The target is a phosphate ABC transporter substrate-binding protein from Alteromonadaceae, and the sequence shown may be one domain of it.

Target sequence: MKSHTTFMFLCFYFVMSGVFANEENNAIVVVANTQDRSIQLTRQQVRNLFMGGTVPFDLQAIALPPDNQTRVLFNTKVVGLTESRIQSYWAQMRFTGRKQAPKEADSESMVLKYLEKHEGSVGYLPASISIPDGLTVIYSIR

Starting design, a minibinder of 83 residues: SKKEYMIKFENAAEKGDREEVYSVLREFISKVSDPKEILDFLEDGQKALILSLDLGFVDEELLKEFQKIVEEAKKIVEKEENQ

Predicted complex (target, then binder):
Amino acid sequence: MKSHTTFMFLCFYFVMSGVFANEENNAIVVVANTQDRSIQLTRQQVRNLFMGGTVPFDLQAIALPPDNQTRVLFNTKVVGLTESRIQSYWAQMRFTGRKQAPKEADSESMVLKYLEKHEGSVGYLPASISIPDGLTVIYSIR
Amino acid sequence: SKKEYMIKFENAAEKGDREEVYSVLREFISKVSDPKEILDFLEDGQKALILSLDLGFVDEELLKEFQKIVEEAKKIVEKEENQ
């Protein structure tokens, strides 16, 4: 009798532990170089910022390149569009509009380097990356 | 200000609220007389509607109607510049 109870308890504990570990591996943070360290954006505001819409702050987006895994996750979780639809959107904007796609840095480390040097800049990164003290997390999603 | 009105416009577009989209536009136009400022607002609004269409919040009819307004505003600005 005791061995069945102990076995069931261990199986429950193992399942719970695995669930928490997996959830943390998919998180995204949006990071800004801003004097106002209290800024927080909604998902809609983040989407608008990276898609050329309006936010109530003076911020400029920097993105990762289309083949980057973090960009795929950001597009899925925050924008809600495939890469191909985003490319079509910007092609249409370039043809008919005044807005351009964000600049692209080659890697996550290059995003951090750019953010540290450019006041008002905003980029997205994996939540696992260490954020320098001079930068502010203004949005996160798990 | 133009920024405040554009935020309201973008919110209405994300809700798919056709009446609110036009209400925000009418209110902006009632307070702004410069055709170039109106055209600038309309072009930004068109971009917002394209994004909302891609996300499935509005239909192509709203975008097509709005694009006609943008084209009329372009004619007004072009005519004023040729005087």

The site on the target takes in the helical residues Gln44, Arg47, Asn48 and Met51, a loop around Thr54 and Pro56, and a stretch running from Leu81 through Tyr89, Gln92 and Met93 to Arg98 and Lys99. The binder meets it with its first and third helices. All structures and binding outcomes here are predictions, with no affinity measurements behind them. Each trial alters the incumbent, the best design so far, and is compared with it.

Trial 1 puts lysine in place of the binder's Arg18, and the prediction is unchanged. Neither side chain, on the second helix, keeps a lasting contact with the target. The starting design remains the incumbent.

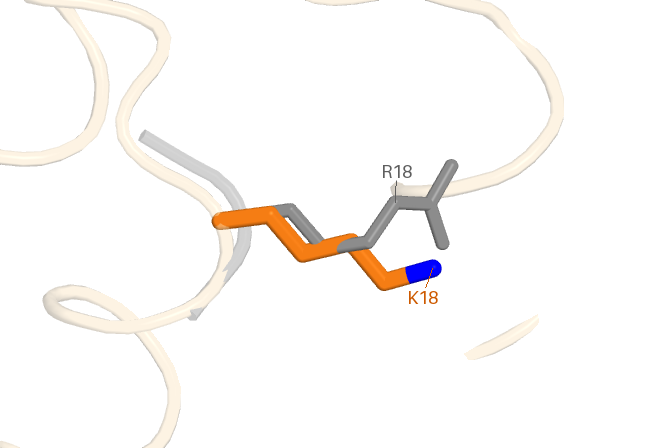
Lysine in place of Arg18, with the old side chain gray and the new one orange; target residues, blue in these close-ups, are too distant to appear. Only one of the repeated predictions is pictured each time, with dashes for its possible hydrogen bonds; the text follows the consensus of the predictions, so the two can differ.

Trial 2 combines aspartate in place of Glu14 with tyrosine in place of Phe57, and the modelled interaction gets stronger. On the first helix, the shorter acid keeps the hydrogen bond to the target's Gln44 and the salt bridge to its Arg47, though it no longer rests against Gln44. Binder position 57, in a loop, only grazes Arg47 with either ring. The contacts do not explain the gain, and neither swap can be credited alone. Both are carried forward.

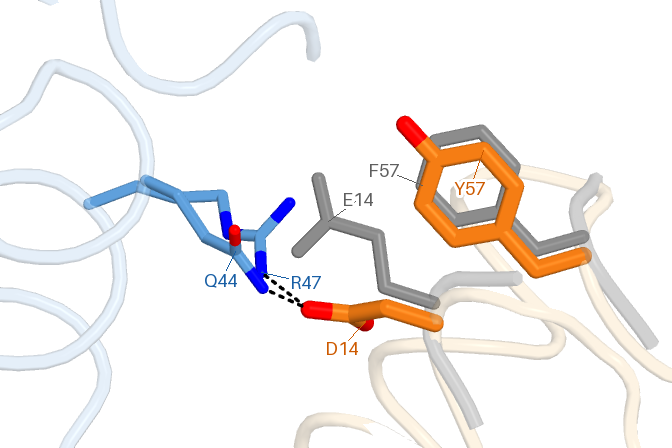
Aspartate in place of Glu14 and tyrosine in place of Phe57, with the target's Gln44 and Arg47.

In trial 3, histidine in place of Asp54 on the binder's third helix is favored by the calculation. The aspartate lies against the target's Leu81. The histidine reaches Ser88 and Tyr89, hydrogen-bonds to Gln92, and regains a backbone hydrogen bond to Arg85 seen in the starting design. A ring offering both a flat face and polar nitrogens probably suits this partly aromatic, partly polar patch. His54 joins the incumbent.

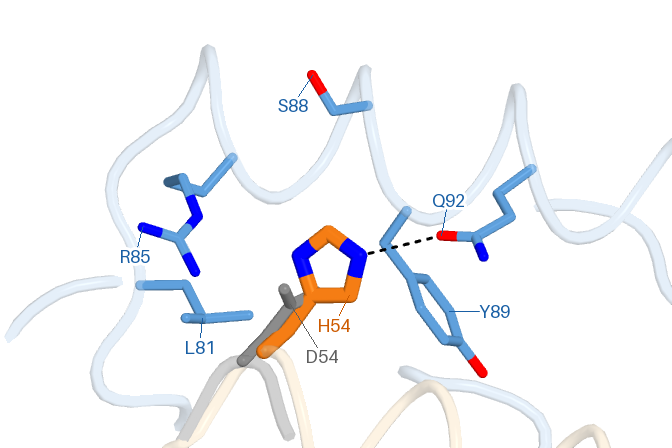
Histidine in place of Asp54, with the target's Leu81, Arg85, Ser88, Tyr89 and Gln92.

Trial 4 tries tryptophan in place of the binder's Leu51, and the design is far less likely to bind, by the model. The leucine nestles against the target's Met51 and Tyr89, whereas the variant cannot be placed on the target with confidence. With no reliable new contacts to inspect, a plausible inference is that the indole is too large for this space. Leu51 stays.

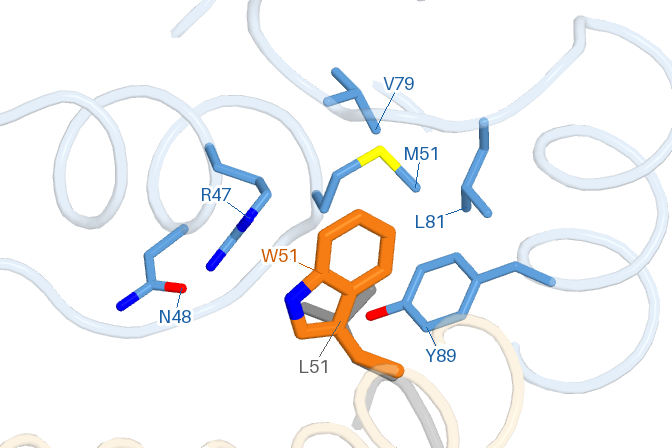
Tryptophan in place of Leu51, with the target's Arg47, Asn48, Met51, Val79, Leu81 and Tyr89.

Threonine in place of the binder's Ile50, in trial 5, comes out behind in the prediction. Both residues touch the target's Tyr89, Gln92 and Met93, so the partners alone do not explain the loss. The smaller, more polar threonine presumably covers this largely nonpolar surface less well. The isoleucine is retained.

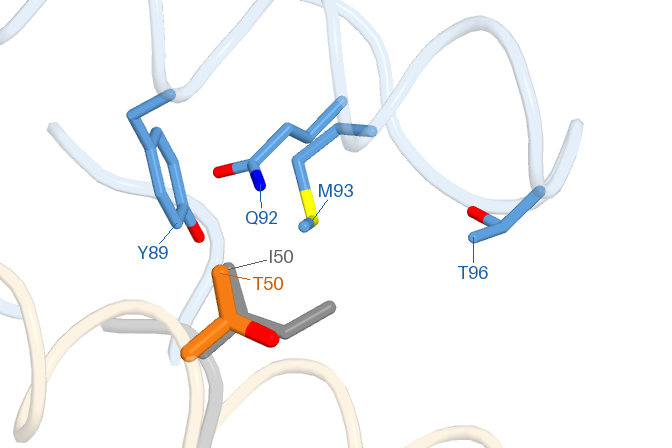
Threonine in place of Ile50, with the target's Tyr89, Gln92, Met93 and Thr96.

Trial 6 places tyrosine in place of Ile7 on the first helix, a swap predicted to be harmful. The tyrosine keeps isoleucine's contacts with the target's Thr54 and Pro56, and also touches Val55 and hydrogen-bonds to its backbone. However, the binder's Lys3 loses touch with Thr54. The ring may disturb how the helix lies along the loop, despite the added contacts, and it is dropped.

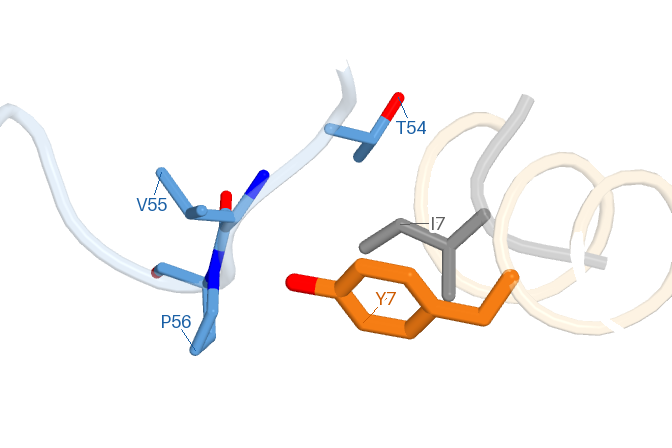
Tyrosine in place of Ile7, with the target's Thr54, Val55 and Pro56.

With phenylalanine in place of the binder's Asp14, in trial 7, the modelled interaction gets much weaker. The ring leans on the target's Gln44 but cannot reproduce the hydrogen bond to it or the salt bridge to Arg47. Nonpolar contact appears to be a poor substitute for a carboxylate here, and Asp14 is kept.

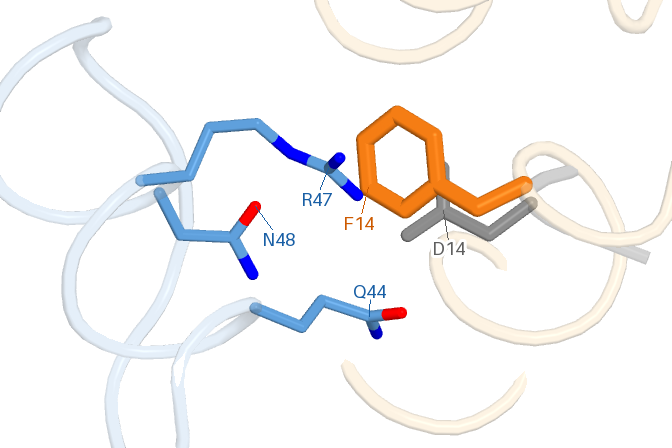
Phenylalanine in place of Asp14, with the target's Gln44, Arg47 and Asn48.

Trial 8 introduces glutamate in place of Lys47 on the binder's third helix, which is predicted to be helpful. The lysine lies against the target's Met93 and Lys99, bringing like charges together. The glutamate keeps those contacts, also lies along Arg98, and forms salt bridges with Arg98 and Lys99. The gain may come from relieved repulsion, the new pairing, or both. Glu47 is carried forward.

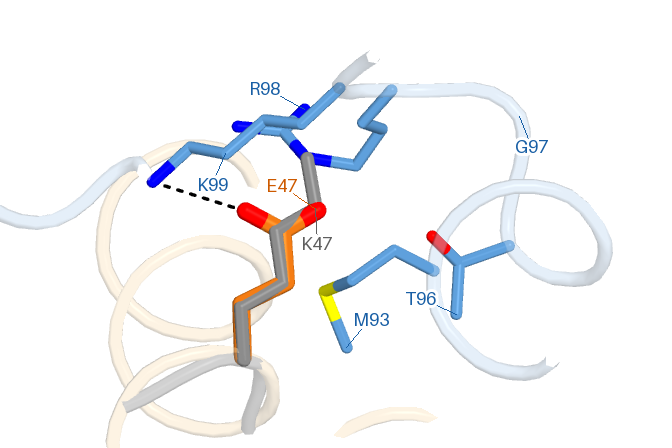
Glutamate in place of Lys47, with the target's Met93, Thr96, Gly97, Arg98 and Lys99.

Leucine in place of the binder's Glu43, in trial 9, is predicted to be harmless but no help. It still rests against the target's Arg98, without the salt bridge. That pairing seems dispensable, perhaps because other binder acids also serve Arg98. The incumbent keeps Glu43.

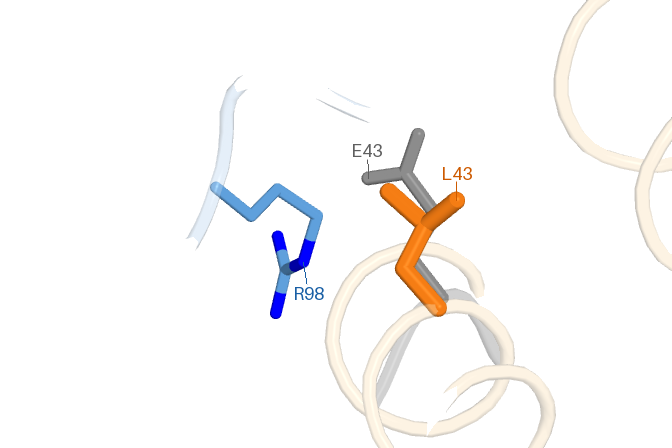
Leucine in place of Glu43, with the target's Arg98.

In trial 10, aspartate in place of the binder's Leu55 is strongly disfavored by the calculation. The leucine fits against the target's Arg47 and Leu81. The aspartate makes a salt bridge to Arg47 but gives up that packing, while the binder's Ile50 parts from the target's Gln92 and its His54 from Ser88. The charge pair apparently cannot repay the loss of nonpolar contact along the third helix, and Leu55 remains.

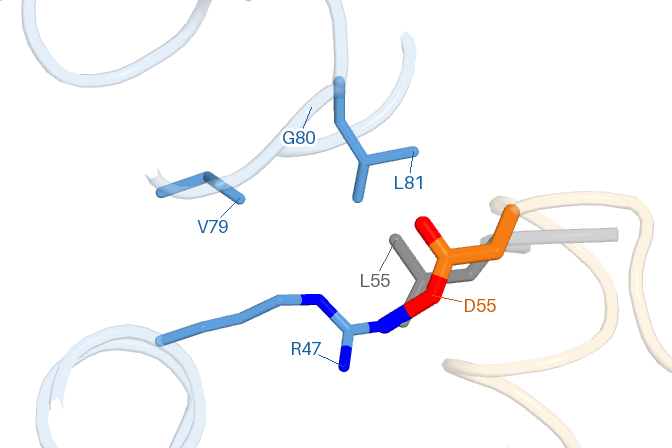
Aspartate in place of Leu55, with the target's Arg47, Val79, Gly80 and Leu81.

Trial 11 tests histidine in place of the binder's Glu47, and it comes out level in the prediction. Histidine lacks glutamate's salt bridges but still touches the target's Met93, Arg98 and Lys99, and adds a hydrogen bond to Thr96. The binder's Asp44 picks up a salt bridge to Lys99, and its Asp40 a backbone hydrogen bond to Arg98. These may compensate, or removing the lysine may have been what mattered in trial 8. Glu47 stays.

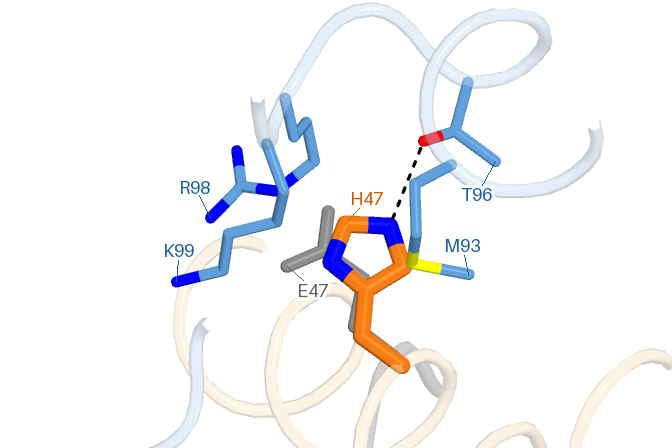
Histidine in place of Glu47, with the target's Met93, Thr96, Arg98 and Lys99.

Phenylalanine in place of the binder's Tyr5 makes no appreciable difference to the model in trial 12. Neither ring engages the target consistently. Hydrogen bonds appear elsewhere, from the binder's Asp40 backbone to the target's Arg98 and from Glu47 to Thr96, without predicted benefit. The swap is not adopted.

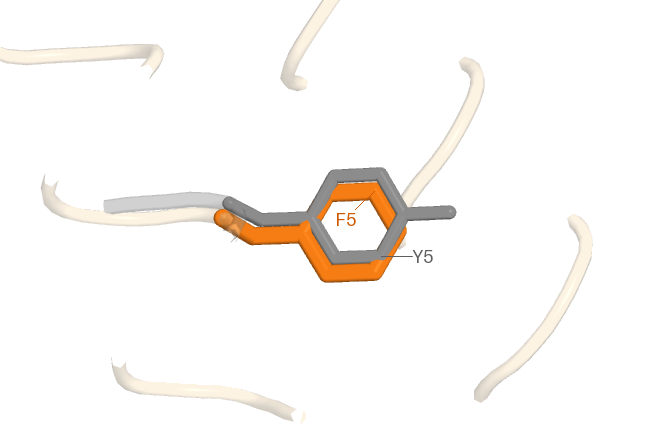
Phenylalanine in place of Tyr5, with no target residue near enough to draw.

Trial 13 pairs phenylalanine in place of Tyr5 with leucine in place of Glu43, and the modelled interaction holds steady. Binder position 5 stays clear of the target, and Leu43 again touches the target's Arg98 without a salt bridge. The swaps are neutral together as they are apart, and neither is kept.

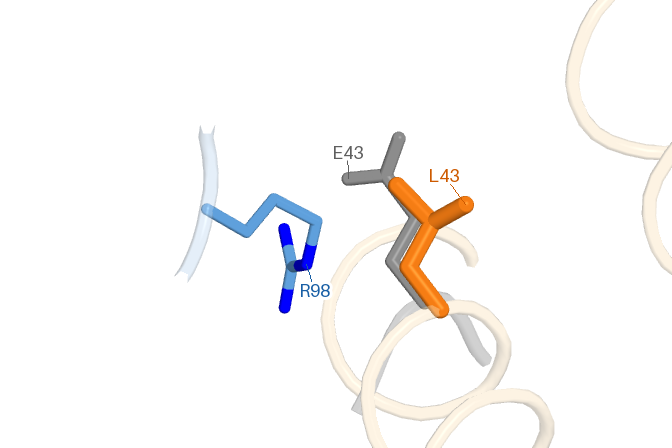
Leucine in place of Glu43, with the target's Arg98.

In trial 14, tyrosine in place of the binder's Phe28 is neither favored nor disfavored by the calculation. This second-helix position has no persistent target partner with or without the hydroxyl. The incumbent stands.

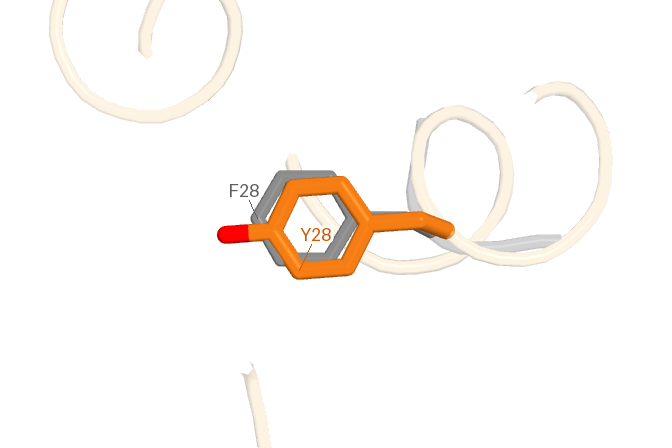
Tyrosine in place of Phe28, with no target residue in range.

Trial 15 brings isoleucine in place of Lys3 and tryptophan in place of Ile7, leaving the binder less likely to bind, by the model. Both positions still touch the target's Thr54, and position 7 still meets Pro56. The binder's Glu10 loses contact with the target's Gly53, while its Glu43 gains a backbone hydrogen bond to Arg98. Excess bulk at position 7 would fit the tyrosine result, but the swaps cannot be separated. Both are discarded.

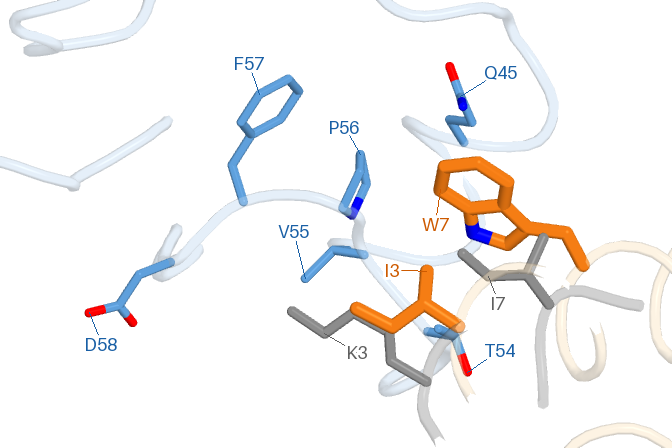
Isoleucine in place of Lys3 and tryptophan in place of Ile7, with the target's Gln45 and Thr54 through Asp58.

Trial 16, with threonine in place of Asp14 and glutamine in place of His54, falls behind in the prediction. Threonine touches the target's Gln44 but loses the hydrogen bond to it and the salt bridge to Arg47. Glutamine only skims the patch that histidine covers, and the binder's Ile50 slips from the target's Gln92, although Asp40 gains a backbone hydrogen bond to Arg98. Either swap could be responsible, and neither is retained.

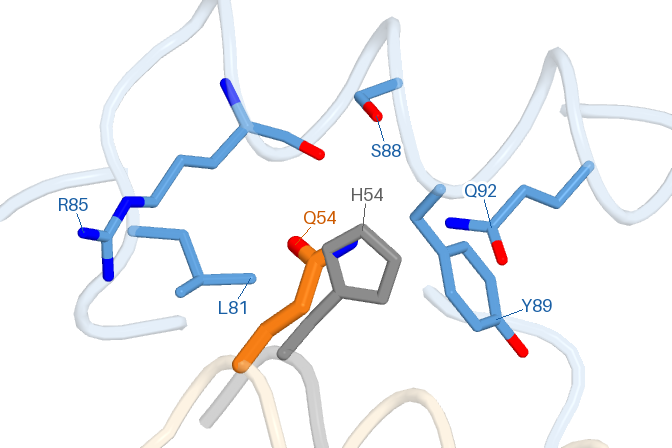
Glutamine in place of His54, with the target's Leu81, Arg85, Ser88, Tyr89 and Gln92.

Arginine in place of the binder's Lys2, in trial 17, leaves the prediction where it was. The charge is conserved, and neither side chain settles against the target. Lys2 is kept.

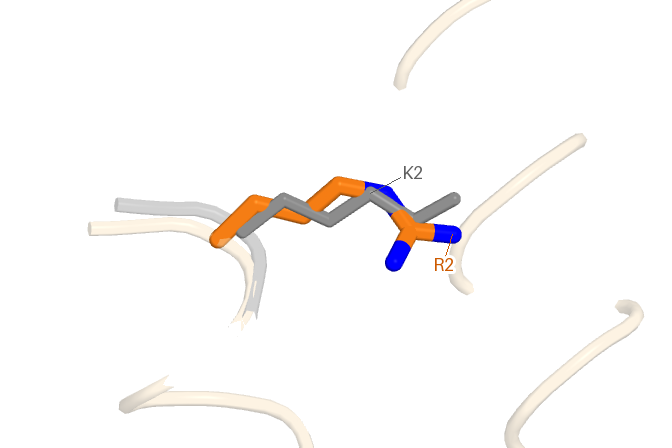
Arginine in place of Lys2, with no target residue close enough to show.

The best design overall is the incumbent from trial 8, carrying Asp14, Glu47, His54 and Tyr57. It comes out far ahead of the starting design in the prediction, with a confidently modelled interface.

Final design: SKKEYMIKFENAADKGDREEVYSVLREFISKVSDPKEILDFLEDGQEALILSLHLGYVDEELLKEFQKIVEEAKKIVEKEENQ

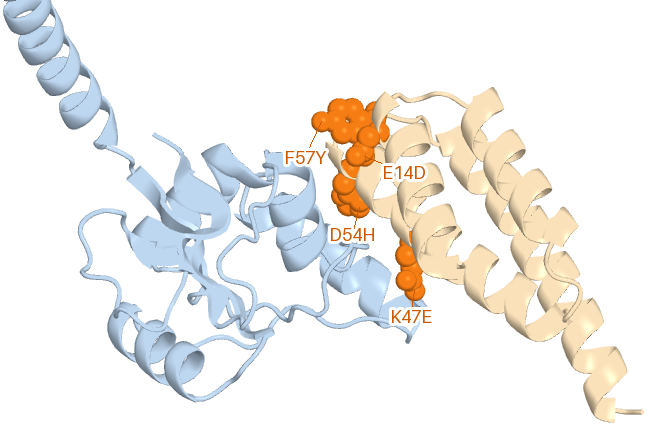
The whole final complex, with the target pale blue, the binder pale orange and the side chains that differ from the start as orange spheres.

The predictions favor a third helix with medium-sized aliphatic residues at binder positions 50, 51 and 55, covering the target's Met51, Leu81, Tyr89 and Met93. Beside them, histidine at binder position 54 serves the target's Ser88, Tyr89 and Gln92. Near the target's Arg98 and Lys99, the model prefers glutamate to lysine at binder position 47 and accepts histidine, while position 43 tolerates losing its charge.

On the first helix, the predictions favor an acid at position 14, facing the target's Gln44 and Arg47, and isoleucine at position 7, against Thr54 and Pro56. The binder's Glu10 and Asn11 hydrogen-bond to Thr54 and Gln44, respectively, but are untested. Conservative swaps at binder positions 2, 5, 18 and 28 offer no predicted gain. The calculation disfavors large aromatics at binder positions 7, 14 and 51 and small polar or charged residues at 50 and 55, even where they bring a new hydrogen bond or salt bridge.